Side-chain replacements in a minibinder against a mycobacterial glycoside hydrolase

Target sequence: MAAVAVPAATFLVTGASAGASPAVAAAPVPAPPPCCMEVVAPPPPVASAPPALQVVSPELPAGVAPEKGLQKRTILAARAVSTEFPEILTIGGVRSDSMRWHPDGLAIDVMIDNYRSEEAIALGDRVVAYVLENAARFDINHVLWRQTSYGPGRAPRPMSNRGGDTANHFDHVHIATNGGGYPKGSEAYLR

Starting minibinder: MKEFKPKNKGEFEKEYAAMKQIAKDFGPKKPSKKNIKQAIEFYAMMEDVSFDEVEAYYKKYMA

Co-folded model of the target and the binder:
């Protein structure tokens, strides 16, 4: 019973002190702890919460974006954004445009309601941060928000004024992926 | 940054069609040299290619 509960404390513990005076001042003792303490990774958090209560479907449900004509990585990003930001009510997808991103299903427009408010600006900023944090997973090419272009592994680039809030991306976050091809109907989009 | 290297005028003209439409969408129906330069700038940013390379090919093939 208790013997198997080898207390991690007993096993790990205590700089028995090999190196340890508890009040050791940092300056005269640059030494590491007396030996390499083994940090035992705790077991998975299964013990802290019932597994059944934490089971979440591995698949992302369809979100608010129309998916017709979107490529697979763009669908993944669109669904993930809807799941992460349920307060977002409108995401545009395929549309005509002078460049390939929207017509070819490579881009979505995440609409930001009441976009001049501080709360909306913060929401758009969180969408940008979330997408960039997941840029490898979504295969992100670029993100446009508030007259600024973002991309993985690069500094934000200011954009020229294009003559209006929509053209300058103040009312939506434009998210473009590298596409990955069009779905055949059997894909699973995983969390 | 991706390389912009059309093999001939025809290949450049396919890419230029987007730049020309950008200039028309956000400027006058007959774009000025400034409007075209701004459109090339936007195109280069969106395609992650060098503005200088695209402008050089524009000057080579369209000017």
């Amino acid at each position: 019973m208790a013997a198997v509960a080898v207390p991690a404390a007993t096993f790990l513990v205590t700089g028995a002190s090999a190196g340890a005076s508890p009040a050791v001042a940092a300056a005269p003792v640059p030494a590491p702890p007396p030996c390499c303490m083994e940090v035992v990774a705790p077991p998975p958090p299964v013990a802290s919460a019932p597994p059944a209560l934490q089971v979440v479907s591995p698949e992302l449900p369809a979100g608010v974006a129309p998916e017709k004509g979107l490529q697979k990585r763009t669908i993944l990003a669109a669904r993930a954004v809807s799941t992460e930001f349920p307060e977002i009510l409108t995401i545009g997808g395929v549309r005509s445009d002078s460049m390939r991103w929207h017509p070819d299903g490579l881009a979505i427009d995440v609409m930001i309601d009441n976009y001049r408010s501080e709360e909306a600006i913060a929401l758009g900023d969180r969408v940008v941060a979330y997408v960039l944090e997941n840029a490898a997973r979504f295969d992100i090419n670029h993100v446009l928000w508030r007259q600024t272009s973002y991309g993985p592994g690069r500094a934000p680039r200011p954009m020229s004024n294009r003559g209006g809030d929509t053209a300058n991306h103040f009312d939506h976050v434009h998210i473009a992926t590298n596409g990955g091809g069009y779905p055949k109907g059997s894909e699973a989009y995983l969390r | 940054m991706k390389e912009f290297k059309p093999k001939n005028k025809g290949e450049f003209e396919k890419e230029y069609a987007a730049m020309k439409q950008i200039a028309k969408d956000f400027g006058p129906k007959k774009p000025s040299k400034k409007n075209i330069k701004q459109a090339i700038e936007f195109y280069a940013m969106m395609e992650d290619v060098s503005f200088d390379e695209v402008e050089a090919y524009y000057k080579k093939y369209m000017a």

The site on this Mycobacteriaceae glycoside hydrolase combined a stretch from Ser98 to Trp101, strand residues including His142, Leu144 and Ser149, and a loop from Arg157 to Arg162. The 63-residue binder faced it mainly with its first two helices. Below, residues numbered up to 63 are the binder's, and all higher numbers are the target's. All structures were modelled, and the effects on binding were computed from those models, not measured.

The first mutant changed phenylalanine 26 to leucine, glutamate 41 to alanine and phenylalanine 42 to tyrosine. Phe26 had rested against Arg162 and Ala167, Glu41 had grazed Ser160, and Phe42 had contacted Met99, Met159 and Arg162. The combination was predicted to impair binding severely. No reliable binding position emerged, so the cause was unclear, and the starting design remained the current lead.

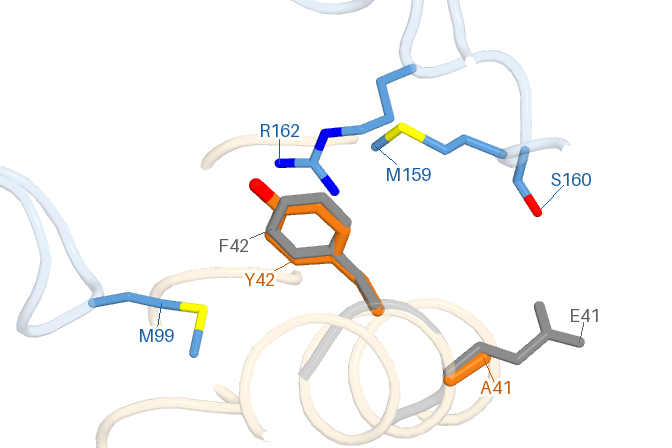
Tyr42 and Ala41 laid onto the earlier pose near Met99, Met159, Ser160 and Arg162, with old side chains gray, new ones orange and target residues blue. The close-ups each come from a single predicted structure, whose polar contacts are dashed; a bond that most other predictions lack is treated as absent in the text.

Next came glutamate 41 to arginine, beside Ser160, and aspartate 48 to threonine, where the acid had formed a salt bridge with Arg157. This mutant came out far behind in the prediction and could not be placed with confidence. Removing two negative charges and adding a positive one probably suited the arginine-bearing loop poorly.

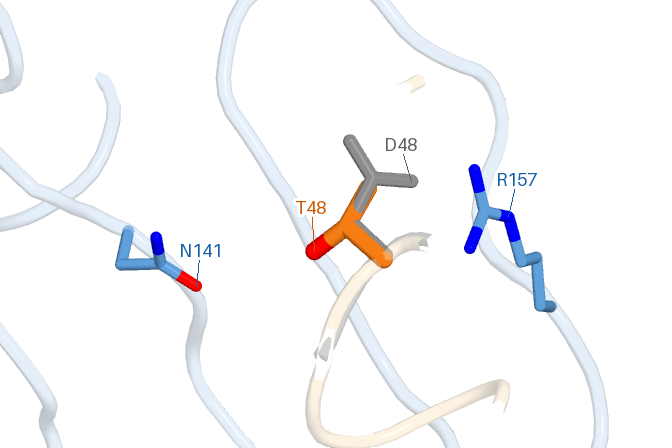
Thr48 superimposed on the earlier pose, with Asn141 and Arg157.

Glutamine 21, which lay against Ser98, was changed to alanine, along with phenylalanine 42 to aspartate at the contact with Met99, Met159 and Arg162. The pair was predicted to impair binding. The binder shifted, Ala21 only brushed Ser98, and Asp42 made a hydrogen bond to Ser160 and a salt bridge with Arg162. Glu47 gained a hydrogen bond to Trp101, while Met46 lost His142. The new polar contacts may not have repaid the loss of a ring covering two methionines.

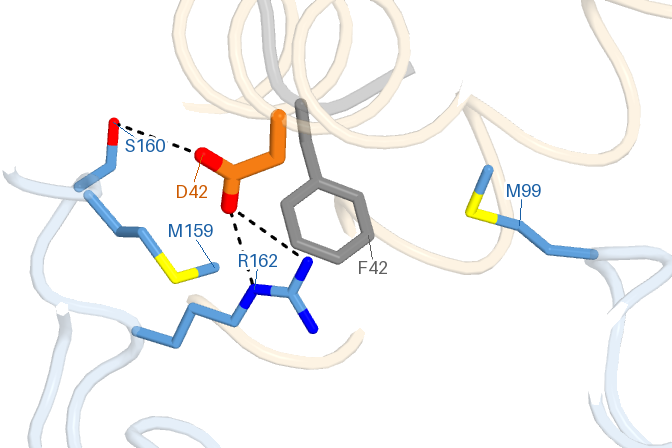
Aspartate replacing Phe42, with Met99, Met159, Ser160 and Arg162.

Another mutant combined tyrosine 43 to leucine with methionine 46 to tryptophan. Both old residues had touched Met99, and Met46 also reached His142 and Leu144. The prediction put it far behind, with no dependable pose. A rigid indole may not have fitted where flexible methionine did, though losing the tyrosine could also have mattered.

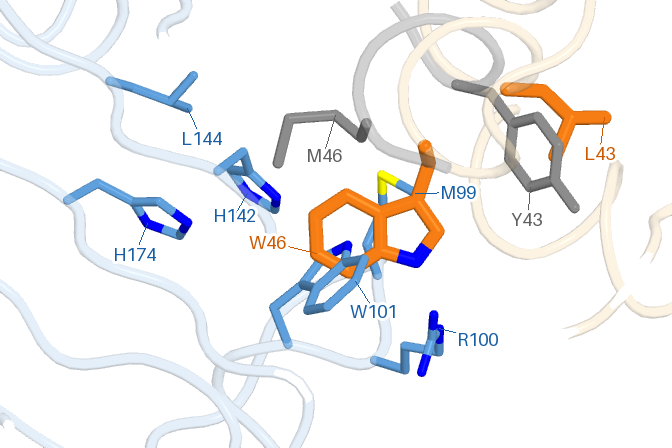
Trp46 and Leu43 laid onto the earlier pose, around Met99, Trp101, His142 and Leu144.

Three neighbours then changed together: methionine 45 to aspartate, methionine 46 to glutamine and glutamate 47 to lysine. Met45 had contacted Ser149 and Met159, Met46 had met Met99, His142 and Leu144, and Glu47 had touched Met99 and paired with Arg100. Binding was predicted to be greatly impaired, and the placement was uncertain. Polar groups on a largely greasy patch and a lysine facing Arg100 were both plausible causes.

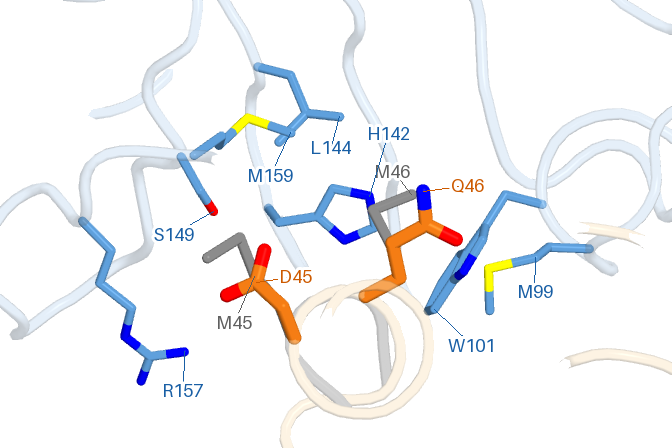
Asp45 and Gln46 overlaid on the earlier pose, near Met99, His142, Leu144, Ser149 and Met159.

The next replacements were glutamine 21 to histidine by Ser98, glutamate 41 to aspartate by Ser160, and phenylalanine 42 to isoleucine against Met99, Met159 and Arg162. They came out far behind in the prediction, without a trustworthy complex. Isoleucine kept position 42 hydrophobic but lacked a flat ring, which was one possible explanation.

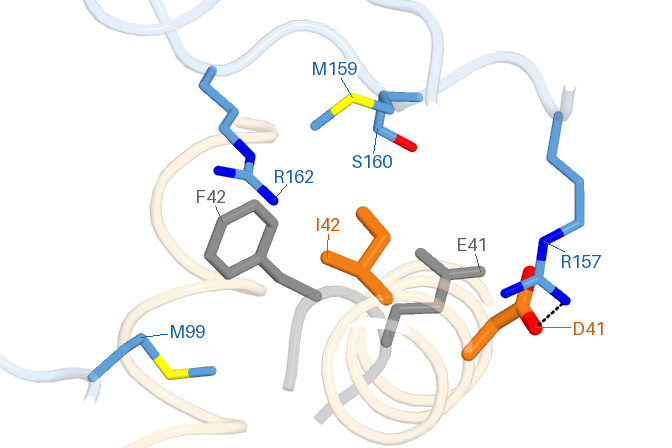
Ile42 and Asp41, with Met99, Met159, Ser160 and Arg162.

Glutamine 21 to alanine, at the Ser98 contact, was now paired with phenylalanine 26 to threonine, at the contact with Arg162 and Ala167. This mutant was predicted to improve binding and became the current lead. In a shifted pose, Ala21 sat against Ser98, Thr26 kept only Arg162, and Asp25 gained a hydrogen bond to Ser98. The smaller side chains may together have let the first helix settle more favorably.

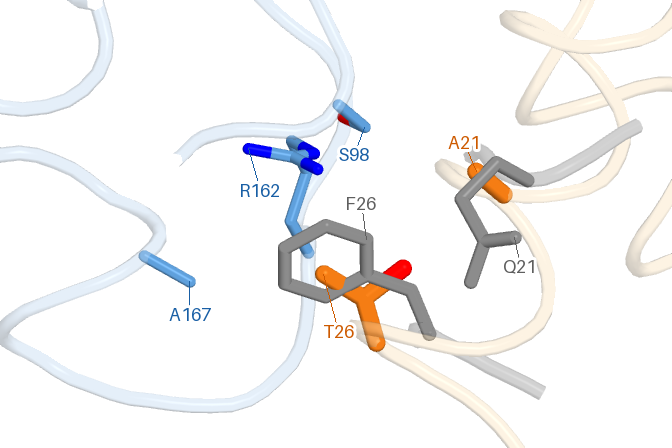
Thr26 and Ala21, with Ser98, Arg162 and Ala167.

On that background, alanine 18, which just reached Ser98, went to glutamate, and threonine 26, against Arg162, went back to phenylalanine. The result fell far behind the current lead in the prediction. The binder moved, Glu18 skimmed Ser98 and Met99, and Phe26 touched Arg162 without regaining Ala167. Lys2 left the like-charged Arg100, which should have been harmless. The contacts did not explain so large a drop.

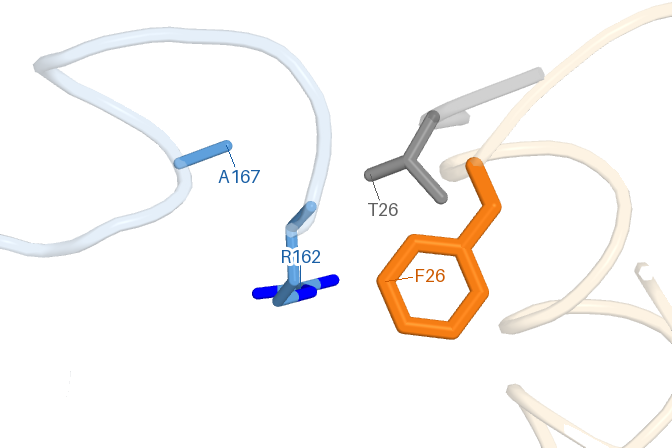
Phenylalanine replacing Thr26, with Arg162 and Ala167.

Isoleucine 22 to phenylalanine was then tried with glutamate 41 to lysine. In the current lead, Ile22 leaned on Met99 and Glu41 was hydrogen-bonded to Ser160. The replacements were predicted to impair binding heavily, and no convincing arrangement was found. The ring may have crowded Met99, or the lysine may have been unwelcome near the loop's arginines.

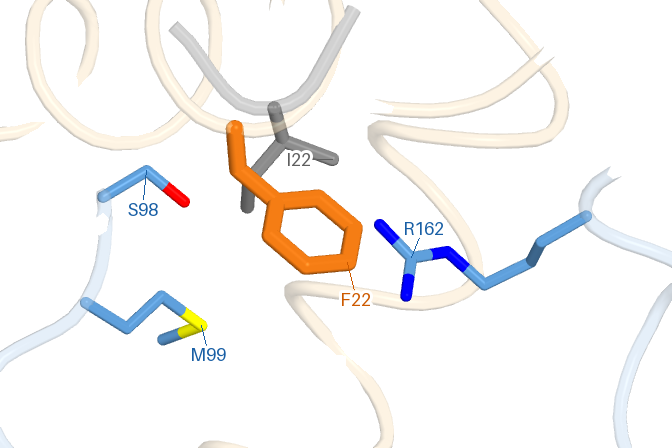
Phe22 laid onto the earlier pose, with Ser98, Met99 and Arg162.

The following mutant changed isoleucine 22, at that same Met99 contact, to leucine, and proline 28, a loop residue without a lasting target contact, to glycine. It came out ahead in the prediction, and both replacements were kept. Leu22 touched Ser98 as well as Met99 and made a backbone hydrogen bond to Arg162, while Gly28 stayed off the target. Glu47 lay closer against Arg100, and Asp25 was no longer near the like-charged Asp97, although Asp48 lost its bridge to Arg157. Leucine's different branching may have fitted better, or glycine may have relaxed the loop.

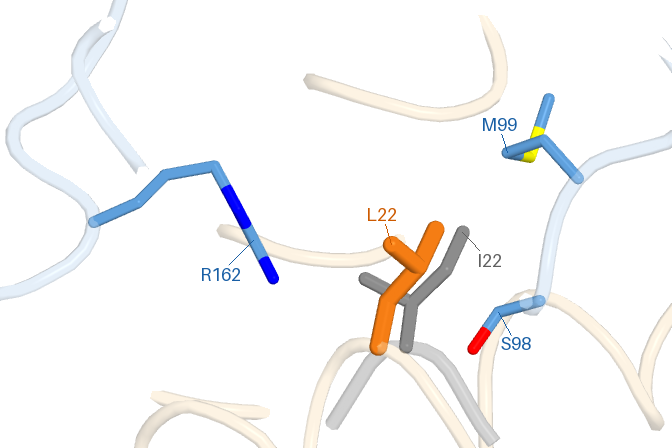
Leucine replacing Ile22, with Ser98, Met99 and Arg162.

Alanine 21, now in faint contact with Ser98, was changed to serine, together with glutamate 47 to leucine. Glu47 had lain along Met99 and Arg100, forming a salt bridge with the arginine. The prediction left this mutant far behind and its position unresolved. Leucine could not pair with Arg100, a likely cost, though the serine was not tested separately.

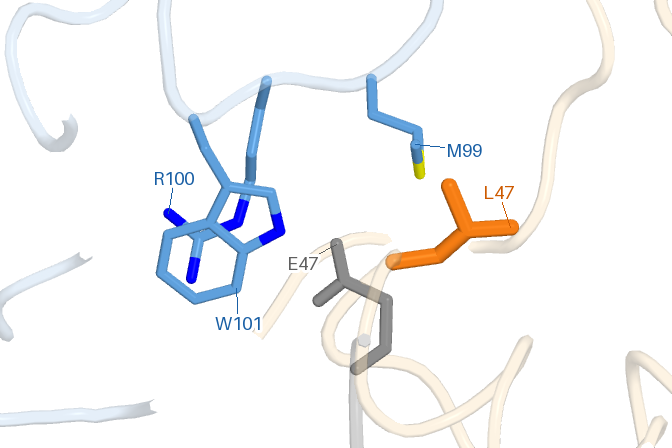
Leucine replacing Glu47, with Met99, Arg100 and Trp101.

Then came alanine 18 to threonine, phenylalanine 42 to tyrosine and methionine 62 to isoleucine. Ala18 had grazed Ser98 and Met99, Phe42 had rested on Met159 and Arg162, and Met62, in the third helix, had no regular target partner. Together they were predicted to improve binding, giving a new current lead. Thr18 made firmer contact with Met99, Tyr42 kept the same partners, and Ile62 remained away from the interface. Asp48 recovered its bridge to Arg157, while Met46 lost a contact with Trp101. Extra coverage of Met99 may have helped. Tyr42 had also been in the first mutant, so that loss probably depended on the accompanying replacements or the background.

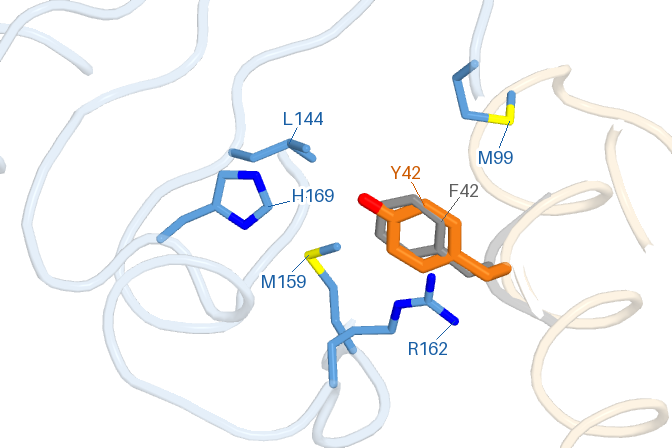
Tyrosine replacing Phe42, with Met99, Leu144, Met159, Arg162 and His169.

Lysine 2 to leucine was combined with leucine 22 to alanine. Lys2 had sat near the positive charge of Arg100, and Leu22 had contacted Ser98, Met99 and, through its backbone, Arg162. A large impairment of binding was predicted, with no credible docking. Any relief of repulsion was perhaps outweighed by the gap alanine would leave beside Met99.

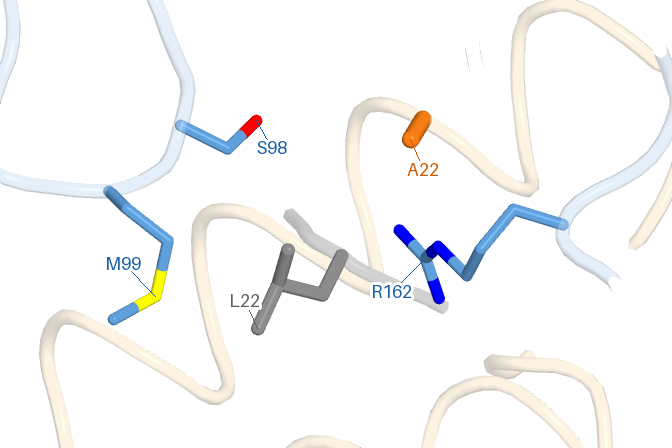
Ala22 superimposed on the earlier pose, with Ser98, Met99 and Arg162.

Threonine 18, touching Met99, returned to alanine, while threonine 26, touching Arg162, became histidine. This pair came out far behind in the prediction, and the model could not settle on a pose. Alanine had been tolerated in earlier leads, which cast some suspicion on the bulkier ring at 26.

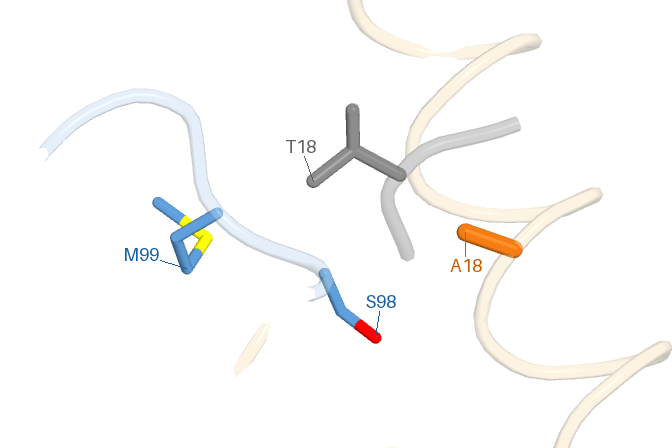
Ala18 laid onto the earlier pose, with Ser98 and Met99.

Tyrosine 42 to glutamate and methionine 46 to histidine altered the residues covering Met159 and Arg162, and Met99, His142 and Leu144, respectively. They were predicted to impair binding sharply, leaving no well-defined complex. As with the earlier aspartate at 42 and glutamine at 46, more polar side chains probably served these hydrophobic contacts poorly.

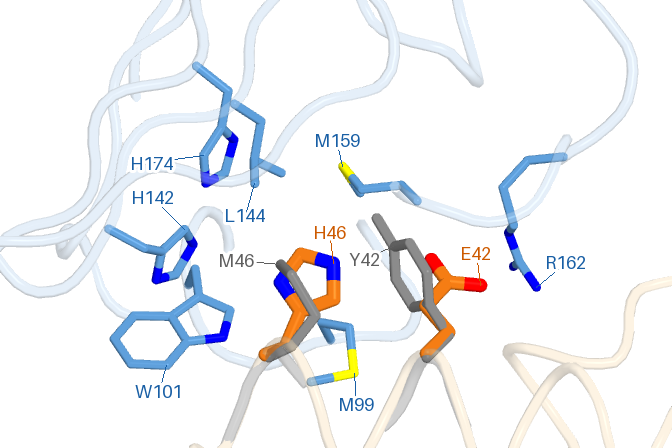
His46 and Glu42 overlaid on the earlier pose, near Met99, His142, Leu144, Met159 and Arg162.

Tyrosine 42, against Met159 and Arg162, reverted to phenylalanine alongside glutamate 47 to tyrosine, at the contact with Met99 and Arg100. The mutant landed far behind in the prediction. In a displaced pose, Phe42 met Met99, Trp101 and His142, and Tyr47 scarcely reached Arg157. Glu15 picked up Met99 and Arg100, but Thr18 and Leu22 lost Met99. Since Phe42 had served in earlier leads, losing the Glu47 salt bridge seemed the likelier cause.

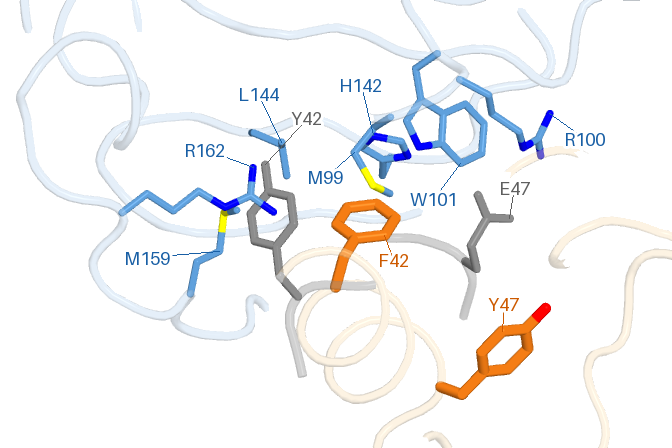
Phe42 and Tyr47, with Met99, Arg100, Trp101, His142, Met159 and Arg162.

The best design overall carried Thr18, Ala21, Leu22, Thr26, Gly28, Tyr42 and Ile62. It came out far ahead of the start in the prediction, with a confidently modelled interface.

Final minibinder: MKEFKPKNKGEFEKEYATMKALAKDTGGKKPSKKNIKQAIEYYAMMEDVSFDEVEAYYKKYIA

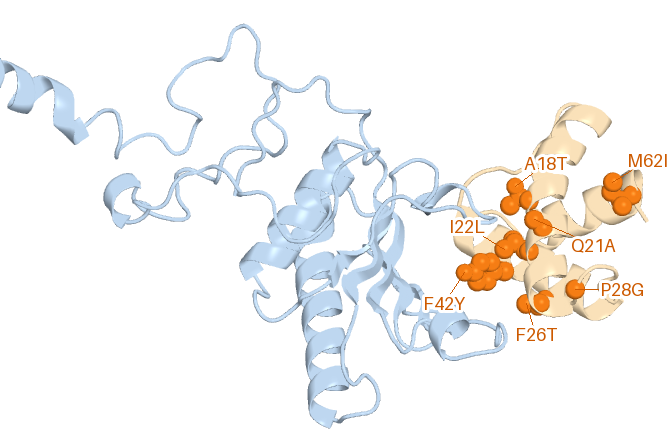
The final complex, with the target pale blue, the binder pale orange and side chains that differ from the start as orange spheres.

The predictions favored enclosing the target's Met99 with binder Thr18, Leu22, Tyr43 and Met46, with Met46 also reaching His142 and Leu144. Met159 was best covered by Met45 and an aromatic ring at 42 that extended to Arg162. Around that core they favored acids: Glu47 for Arg100, Asp48 for Arg157, Glu41 for Ser160 and Asp25 for Ser98. Small side chains suited positions 21 and 26.

The predictions argued against charged residues at 42 or 45, polar or very bulky ones at 46, phenylalanine or alanine at 22, positive charge at 41, and giving up the acid at 47. Every mutant carried several replacements, so these single-position preferences remained inferences.